Nanobody substitutions at a strand surface of a phage tail protein

The site on this phage tail protein from Paracoccaceae posed a problem of mixed chemistry. Its strands and nearby loops present small hydrophobic side chains, glycines and prolines alongside polar groups, so a binder had to cover nonpolar surface while finding partners for the polar atoms it buried. All structures and outcomes described here are model predictions, and none was checked by experiment.

Target sequence: MKRSLMRWALTLEGPVSVPDGAGGAIAGWQARGVVHASLEPLTGREALAGAAGVSRVPYRIIVAAAPEGAPSRPGPRDRFRHGTRVFEILAVSAVGAAGQFLECRAIEEVTV

Starting nanobody sequence: QVQLQESGGGLVQAGGSLTLSCAVSGLDFRYSVMGWFRQAPGKEREFVAAIFTSSGSTYYTDSVKGRFTISRDNAKNTVFLQMNSLKPEDTAVYYCAAQRPRSGIAVSKPEDYAYWGQGTQVTVSS

A model of the two together, with the target as the first chain:
């Protein structure tokens, strides 16, 4: 399996609290940059059941490990976007012999 | 070094219009949260509007919704506030502000903005 090719350009988005119009707040999403990633669905795992007609598909997303504090470094409250596709980050860990990559475990909701 | 410079304030009659501008340098304007705040004498600094410069998504405090429009020009690193149907209660010093990229921030809280302009006075006479 060839995992070293980072051919997907994904927008990294961070949450920002915005007004919901009812005196409360909801998450808005501000882009922090574009990262190049390998984007691998976790095959052999069927979608996690959600609401009827919606699947939650797990992904392993690998990016270069930007420095701590850099705007382009993914965190567990962030998400990736590719066009209309959204990948919610659940966990981030350093991988590679020198920690030069980040593995982001993510979920995409897909209408089925 | 981040610099924010407001312009376009002045005296206007109630019902009139003004456009404020904020020139921005020293940050990556393409990926910024920009806001306008205002402060009337003796009052706390109040959120007016915010824009996500990448997407163009906008947010407003209720008292200005439908009257004010925040916009940006990414080629000029500039944020605008178009103020229409001005009322005497809109009289304030208006400040442009920018957030530092981070988690756990809100568009409406002044303490979540790291960079501030010097302010421009808007005065609405009856």
């Amino acid at each position: 399996m060839k995992r070293s090719l980072m051919r997907w350009a994904l927008t990294l988005e961070g949450p920002v609290s915005v007004p919901d119009g009812a005196g409360g707040a909801i998450a808005g999403w501000q882009a922090r940059g574009v990262v190049h990633a390998s984007l691998e669905p976790l095959t052999g795992r069927e979608a996690l059941a959600g609401a009827a007609g919606v699947s939650r598909v797990p992904y392993r997303i690998i990016v270069a490990a930007a420095p701590e504090g850099a705007p382009s470094r993914p965190g567990p409250r962030d998400r990736f976007r590719h066009g209309t596709r959204v990948f919610e980050i659940l966990a981030v860990s350093a991988v590679g012999a020198a920690g030069q990559f980040l593995e982001c475990r993510a979920i995409e909701e897909v209408t089925v | 070094q981040v610099q924010l410079q407001e312009s376009g304030g002045g005296l206007v009659q109630a019902g009139g219009s003004l456009t404020l501008s904020c020139a921005v340098s020293g940050l990556d304007f393409r990926y910024s949260v920009m806001g306008w705040f205002r402060q009337a004498p003796g009052k706390e600094r109040e959120f007016v509007a915010a824009i996500f410069t990448s997407s163009g998504s906008t947010y407003y405090t209720d008292s200005v919704k439908g009257r004010f429009t925040i916009s940006r020009d990414n080629a000029k690193n500039t944020v605008f506030l178009q103020m229409n149907s001005l009322k005497p209660e809109d009289t304030a010093v208006y400040y442009c502000a920018a957030q530092r990229p981070r988690s756990g921030i809100a568009v409406s809280k002044p303490e979540d903005y790291a960079y501030w302009g010097q302010g421009t006075q808007v005065t609405v006479s009856s």

Residues are numbered sequentially along each chain, without an antibody numbering scheme. In the starting model, the binder's CDR1 lay against target Q30 to G33. Its CDR2 covered target V16, V18, P19 and G28 to Q30, while its CDR3 paired backbones with target S17 and reached target P71. Each candidate carried one or more swaps in the binder and was compared with the baseline, the best design up to that point.

Y31W sent computed binding sharply down. In the baseline, this CDR1 tyrosine rested on target A31, R32 and G33, but the tryptophan variant could not be placed reliably. The larger ring may not have fitted this patch, and tyrosine was kept.

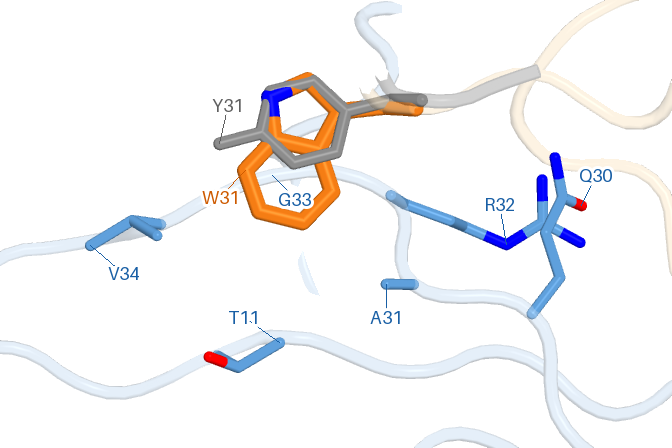
Y31W near target A31, R32 and G33, with the old side chain in gray, the new one in orange and target residues in blue. Here and below, any dashes link polar atoms that lie close in one sampled model; a bond that most other predictions lack is treated as absent in the text.

V107Q was predicted to be highly damaging and was discarded. The CDR3 valine had touched target V18 and formed a backbone hydrogen bond with target S17. No dependable complex emerged with glutamine, whose long polar side chain was plausibly a poor neighbor for V18.

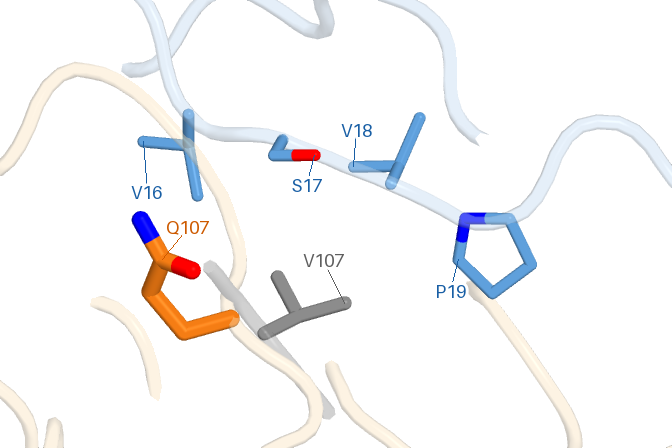
V107Q laid onto the earlier design's pose, beside target V16, S17, V18 and P19.

S32H came out ahead in the prediction and became the baseline. The CDR1 serine's backbone hydrogen bond to target Q30 gave way to a marginal contact, so the benefit probably arose elsewhere. Binder F52 now reached target V18, binder P101 met target R32, and binder G104 formed a backbone hydrogen bond with target P15. Histidine may have helped the loops settle against the strands.

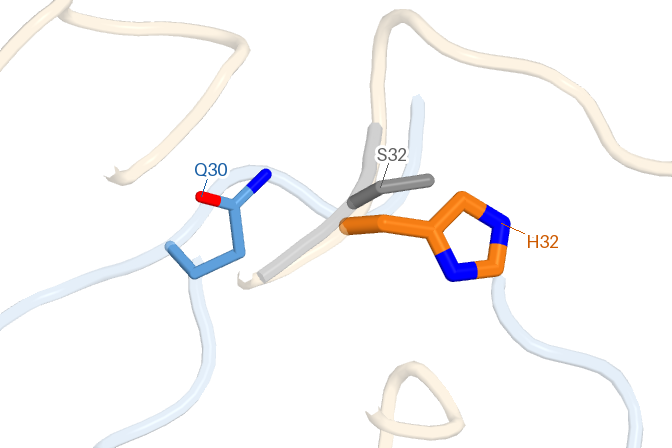
S32H beside target Q30.

T53V/G104A was expected to be a much weaker binder and was dropped. T53 in CDR2 had made no persistent contact, whereas G104 in CDR3 had bonded to the backbone of target P15. The variant had no reliable binding mode. Glycine permits backbone shapes that alanine resists, which could explain this, but the swaps were not tested separately.

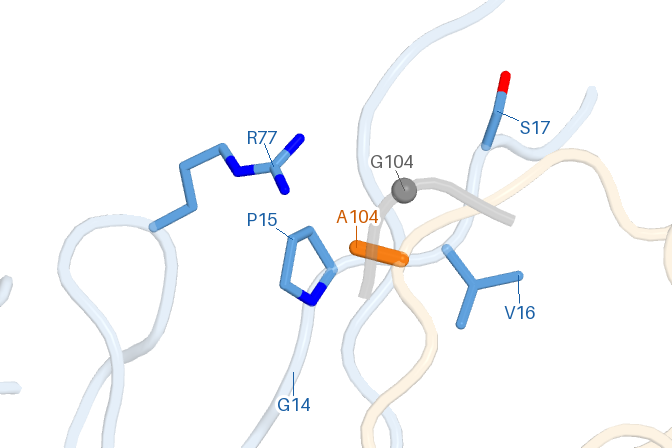
G104A laid onto the earlier design's pose, near target G14, P15, V16 and S17.

With S54D, computed binding went down, and serine stayed. This CDR2 position had only grazed target A31. Aspartate sat against A31 and formed a salt bridge with target R81, while binder H32 gained a backbone hydrogen bond to target Q30. These additions did not explain the decline, although stripping water from a carboxylate can cost more than a salt bridge returns.

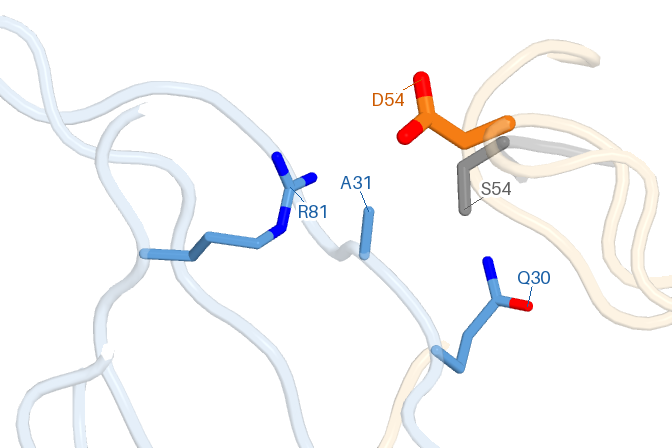
S54D with target Q30, A31 and R81.

F52L/V107A was predicted to bind more tightly and was carried forward. The CDR2 phenylalanine had spread over target V16, V18 and G28 to Q30, while leucine touched only G28 and W29. Alanine in CDR3 gave up target V18 but kept the backbone bond to S17, and binder S103 lost contact with target P15. In exchange, binder R30 and T53 gained backbone hydrogen bonds to target Q30, with T53 also bonding to it through a side chain. The smaller residues may have let the polar groups approach, though neither swap could be credited alone.

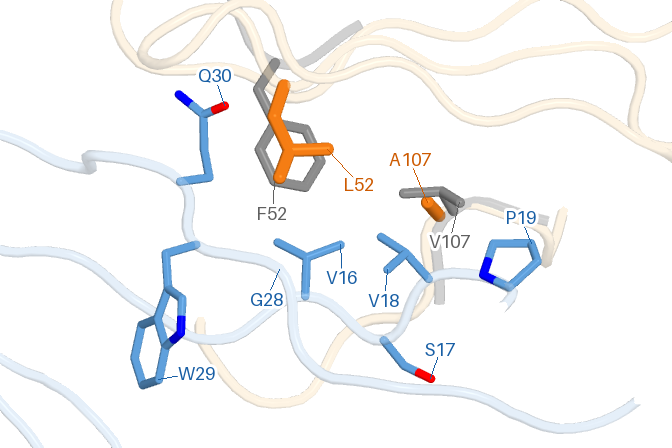
F52L/V107A with target V16 to P19 and G28 to Q30.

L52W came out far behind in the prediction, so leucine remained. Where leucine had fitted against target G28 and W29, tryptophan yielded no trustworthy pose. Since phenylalanine had been accommodated earlier, the likely obstacle was the indole's size or shape.

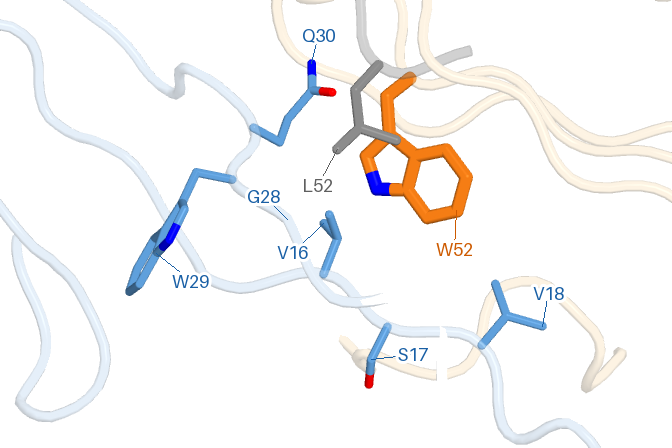
L52W near target V16, V18, G28, W29 and Q30.

T53I/S55N, both in CDR2, was predicted to bind more weakly and was set aside. Isoleucine preserved the backbone bond to target Q30 but lost the side-chain bond made with threonine. Asparagine turned a faint contact with target W29 into a hydrogen bond to its backbone, and binder L52 gained contact with Q30. Losing the threonine hydroxyl may have outweighed these gains.

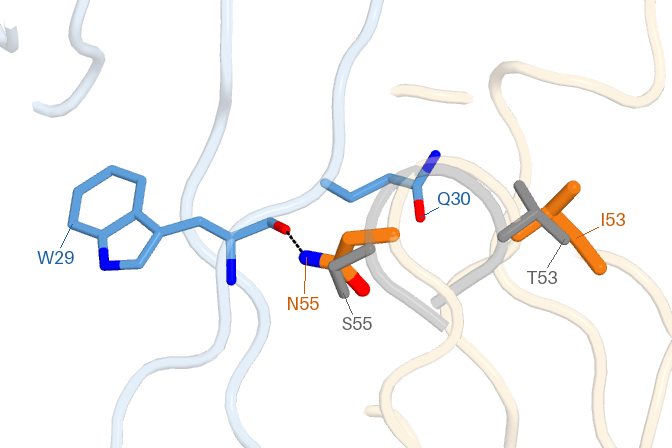
T53I/S55N beside target W29 and Q30.

T53S/A107I was predicted to be damaging, leaving the baseline unchanged. Serine maintained the hydrogen bonding to target Q30. Isoleucine kept the S17 backbone bond and added packing on target V16, V18 and P19, and binder S103 returned to target P15. However, binder R30 lost its bond to Q30, binder V33 left V16, and binder L52 left target W29. Bulk at position 107 may have eased the other loops away, although the serine's share was unknown.

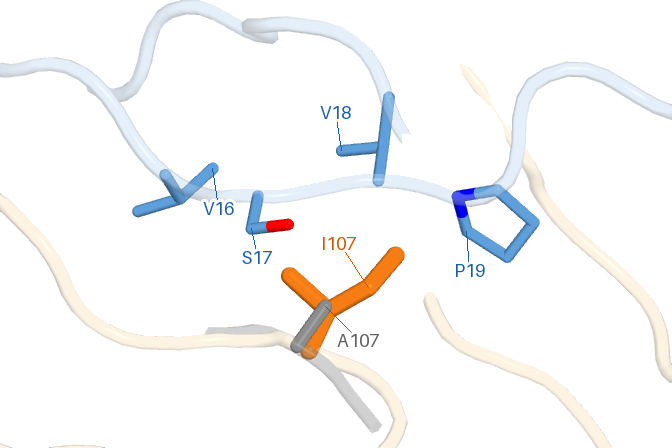
A107I against target V16, S17, V18 and P19.

Computed binding fell steeply with P101E, which was rejected. The CDR3 proline had nestled against target R32 and P71. Although glutamate could in principle pair with that arginine, no credible complex was obtained. Proline's compact ring and its restraint on the loop probably mattered more than a complementary charge.

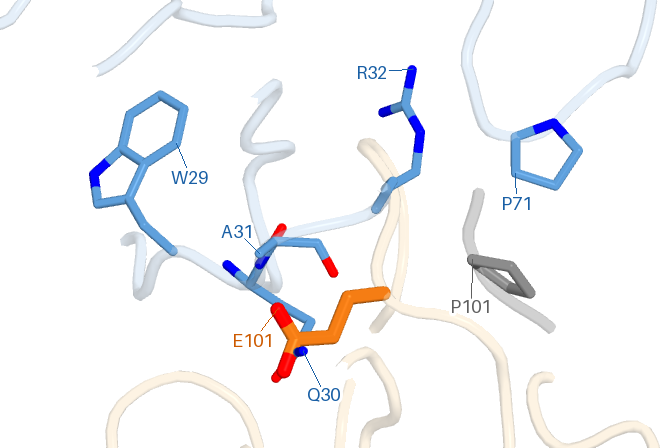
P101E laid onto the earlier design's pose, near target R32 and P71.

I105Q was predicted to be advantageous and became the new baseline. Glutamine surrendered the CDR3 isoleucine's contact with target V16 but retained the backbone bond to target S17, and binder S103 regained its contact with target P15. The position appeared to serve mainly through its backbone, and an unbranched polar side chain may have let the loop lie more favorably.

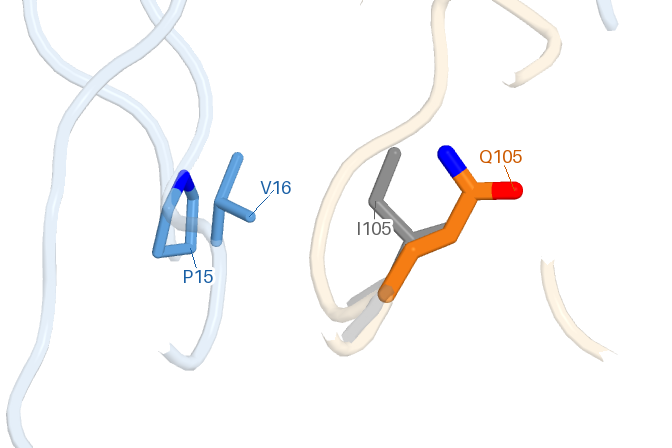
I105Q next to target P15 and V16.

L52V was predicted to bind far more weakly and was not retained. Leucine had reached target G28, whereas the shorter valine touched Q30 instead. Binder S54 gained a hydrogen bond to Q30, but binder Y59 and S103 lost target P19 and P15, respectively. Position 52 seemed to need enough reach to keep the surrounding contacts in register.

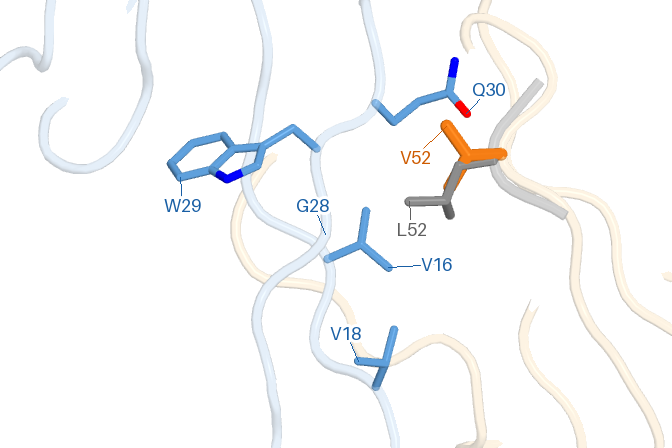
L52V among target V16, V18, G28, W29 and Q30.

For A106S/A107T, computed binding went down sharply, and the baseline stood. These CDR3 alanines had lain along target S17, with A106 brushing it and A107 bonding to its backbone. In a shifted pose, serine bonded to target D20, while threonine packed against target A25 and bonded to its backbone. Binder V33 and L52 lost target V16 and G28, respectively. The new hydroxyls may have drawn the loop toward competing partners.

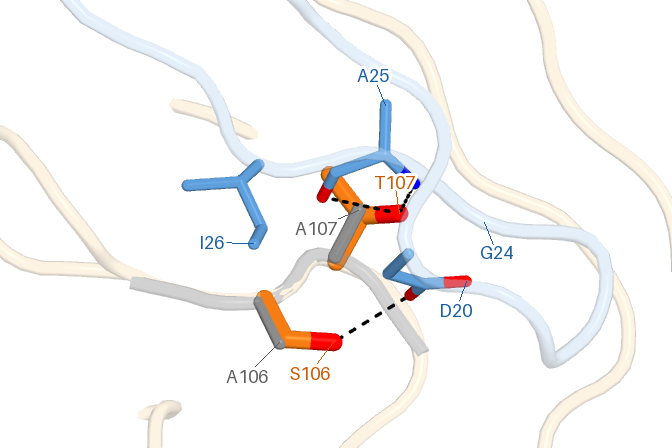
A106S/A107T near target D20 and A25, with the old binder laid onto the new pose.

Y31F/L52G was expected to be a far weaker binder and was also discarded. The pair removed the hydroxyl from the ring covering target A31 to G33 and the whole side chain that touched target G28. No pose could be assigned with confidence. The valine result made position 52 a plausible cause, so a need for the tyrosine hydroxyl was not established.

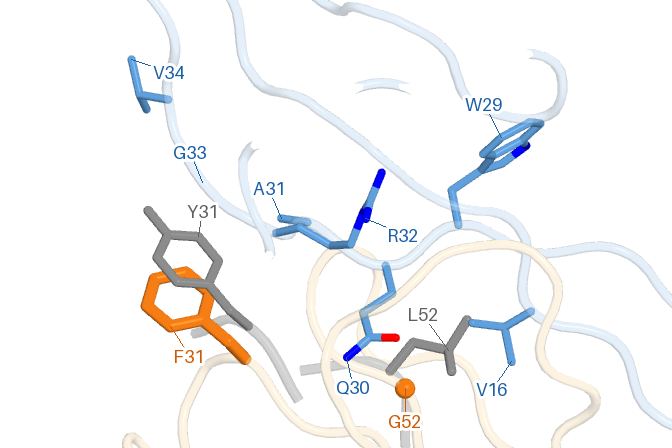
Y31F/L52G near target V16 and W29 to G33.

V33Y/A106N finished well behind in the prediction and was not adopted. Tyrosine in CDR1 touched target V16 and Q30 as valine had, and asparagine made fuller contact with target S17 than alanine. The pose nevertheless moved, breaking the backbone bonds from binder R30 to Q30 and from binder G104 to target P15, and separating binder Y59 from target P19. Added bulk at either position could have displaced the nanobody.

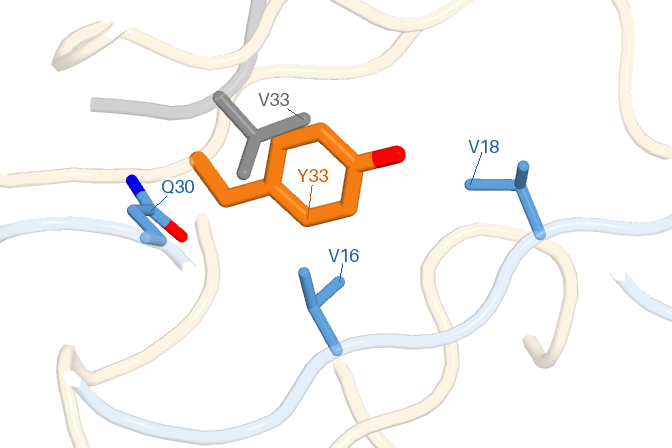
V33Y with target V16, V18 and Q30.

Y31D/H32Q was predicted to be strongly damaging, and the baseline was kept. Aspartate only skimmed target Q30 to R32, in place of the tyrosine's packing on A31 to G33, while glutamine stayed as loosely engaged with Q30 as histidine. Binder S108 reached target P19, but binder R30 and T53 lost their backbone bonds to Q30, and binder L52 left target G28. Removing the aromatic ring probably loosened this side of the interface, though the swaps were not separated.

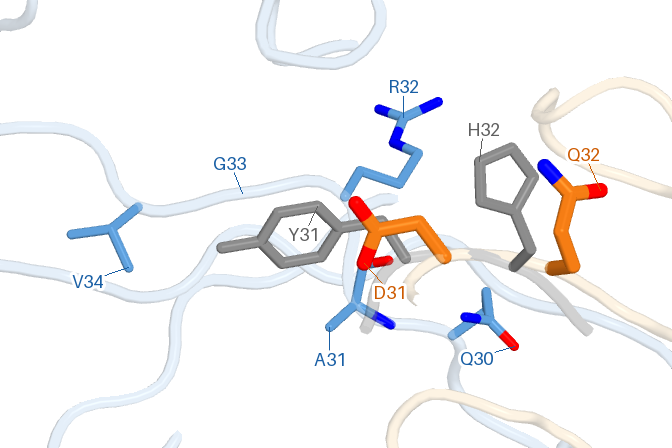
Y31D/H32Q alongside target Q30 to G33.

The best design overall carried S32H/F52L/I105Q/V107A. Its interface was modelled with confidence, and it was predicted to bind much more tightly than the starting nanobody.

Final nanobody sequence: QVQLQESGGGLVQAGGSLTLSCAVSGLDFRYHVMGWFRQAPGKEREFVAAILTSSGSTYYTDSVKGRFTISRDNAKNTVFLQMNSLKPEDTAVYYCAAQRPRSGQAASKPEDYAYWGQGTQVTVSS

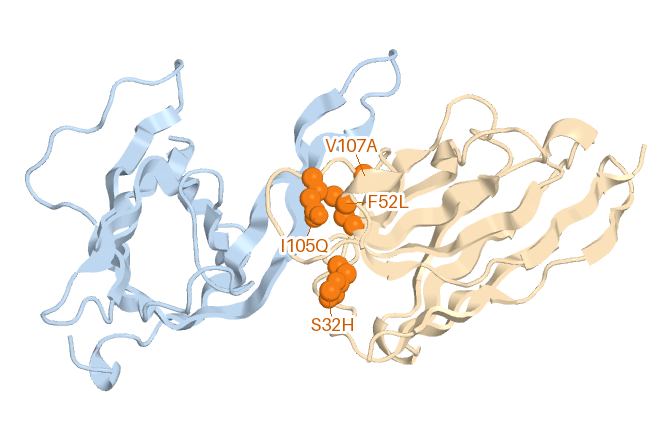
The whole final complex, with the target in pale blue, the binder in pale orange and side chains that differ from the start as orange spheres.

Taken together, the predictions favored a binder that hydrogen-bonded along the target's strands and used side chains of modest size to get close. Binder G104, Q105 and A107 paired backbones with target P15 and S17, supported by binder S103, which lay on target G14 and P15 and bonded to D78. Glycine at 104, a polar residue at 105 and small residues at 106 and 107 suited this stretch. Target Q30 was the other polar anchor, engaged by binder R30 and the hydroxyl-bearing T53, with histidine preferred over serine at binder position 32. Neutral S54 bonded to the backbone of target A31.

Around these bonds, the favored packing placed binder Y31 on target A31 to G33, V33 on V16 and Q30, L52 on G28, Y59 on V18 and P19, and P101 on R32 and P71. The predictions argued against tryptophan at 31 or 52, anything shorter than leucine at 52, and acidic swaps at 54 or 101. With less certainty, because most came from paired swaps, they also disfavored aspartate at 31 and bulkier or more polar residues at 33, 106 and 107. Added contacts were generally not worth having when they displaced the hydrogen bonds to target P15, S17 or Q30.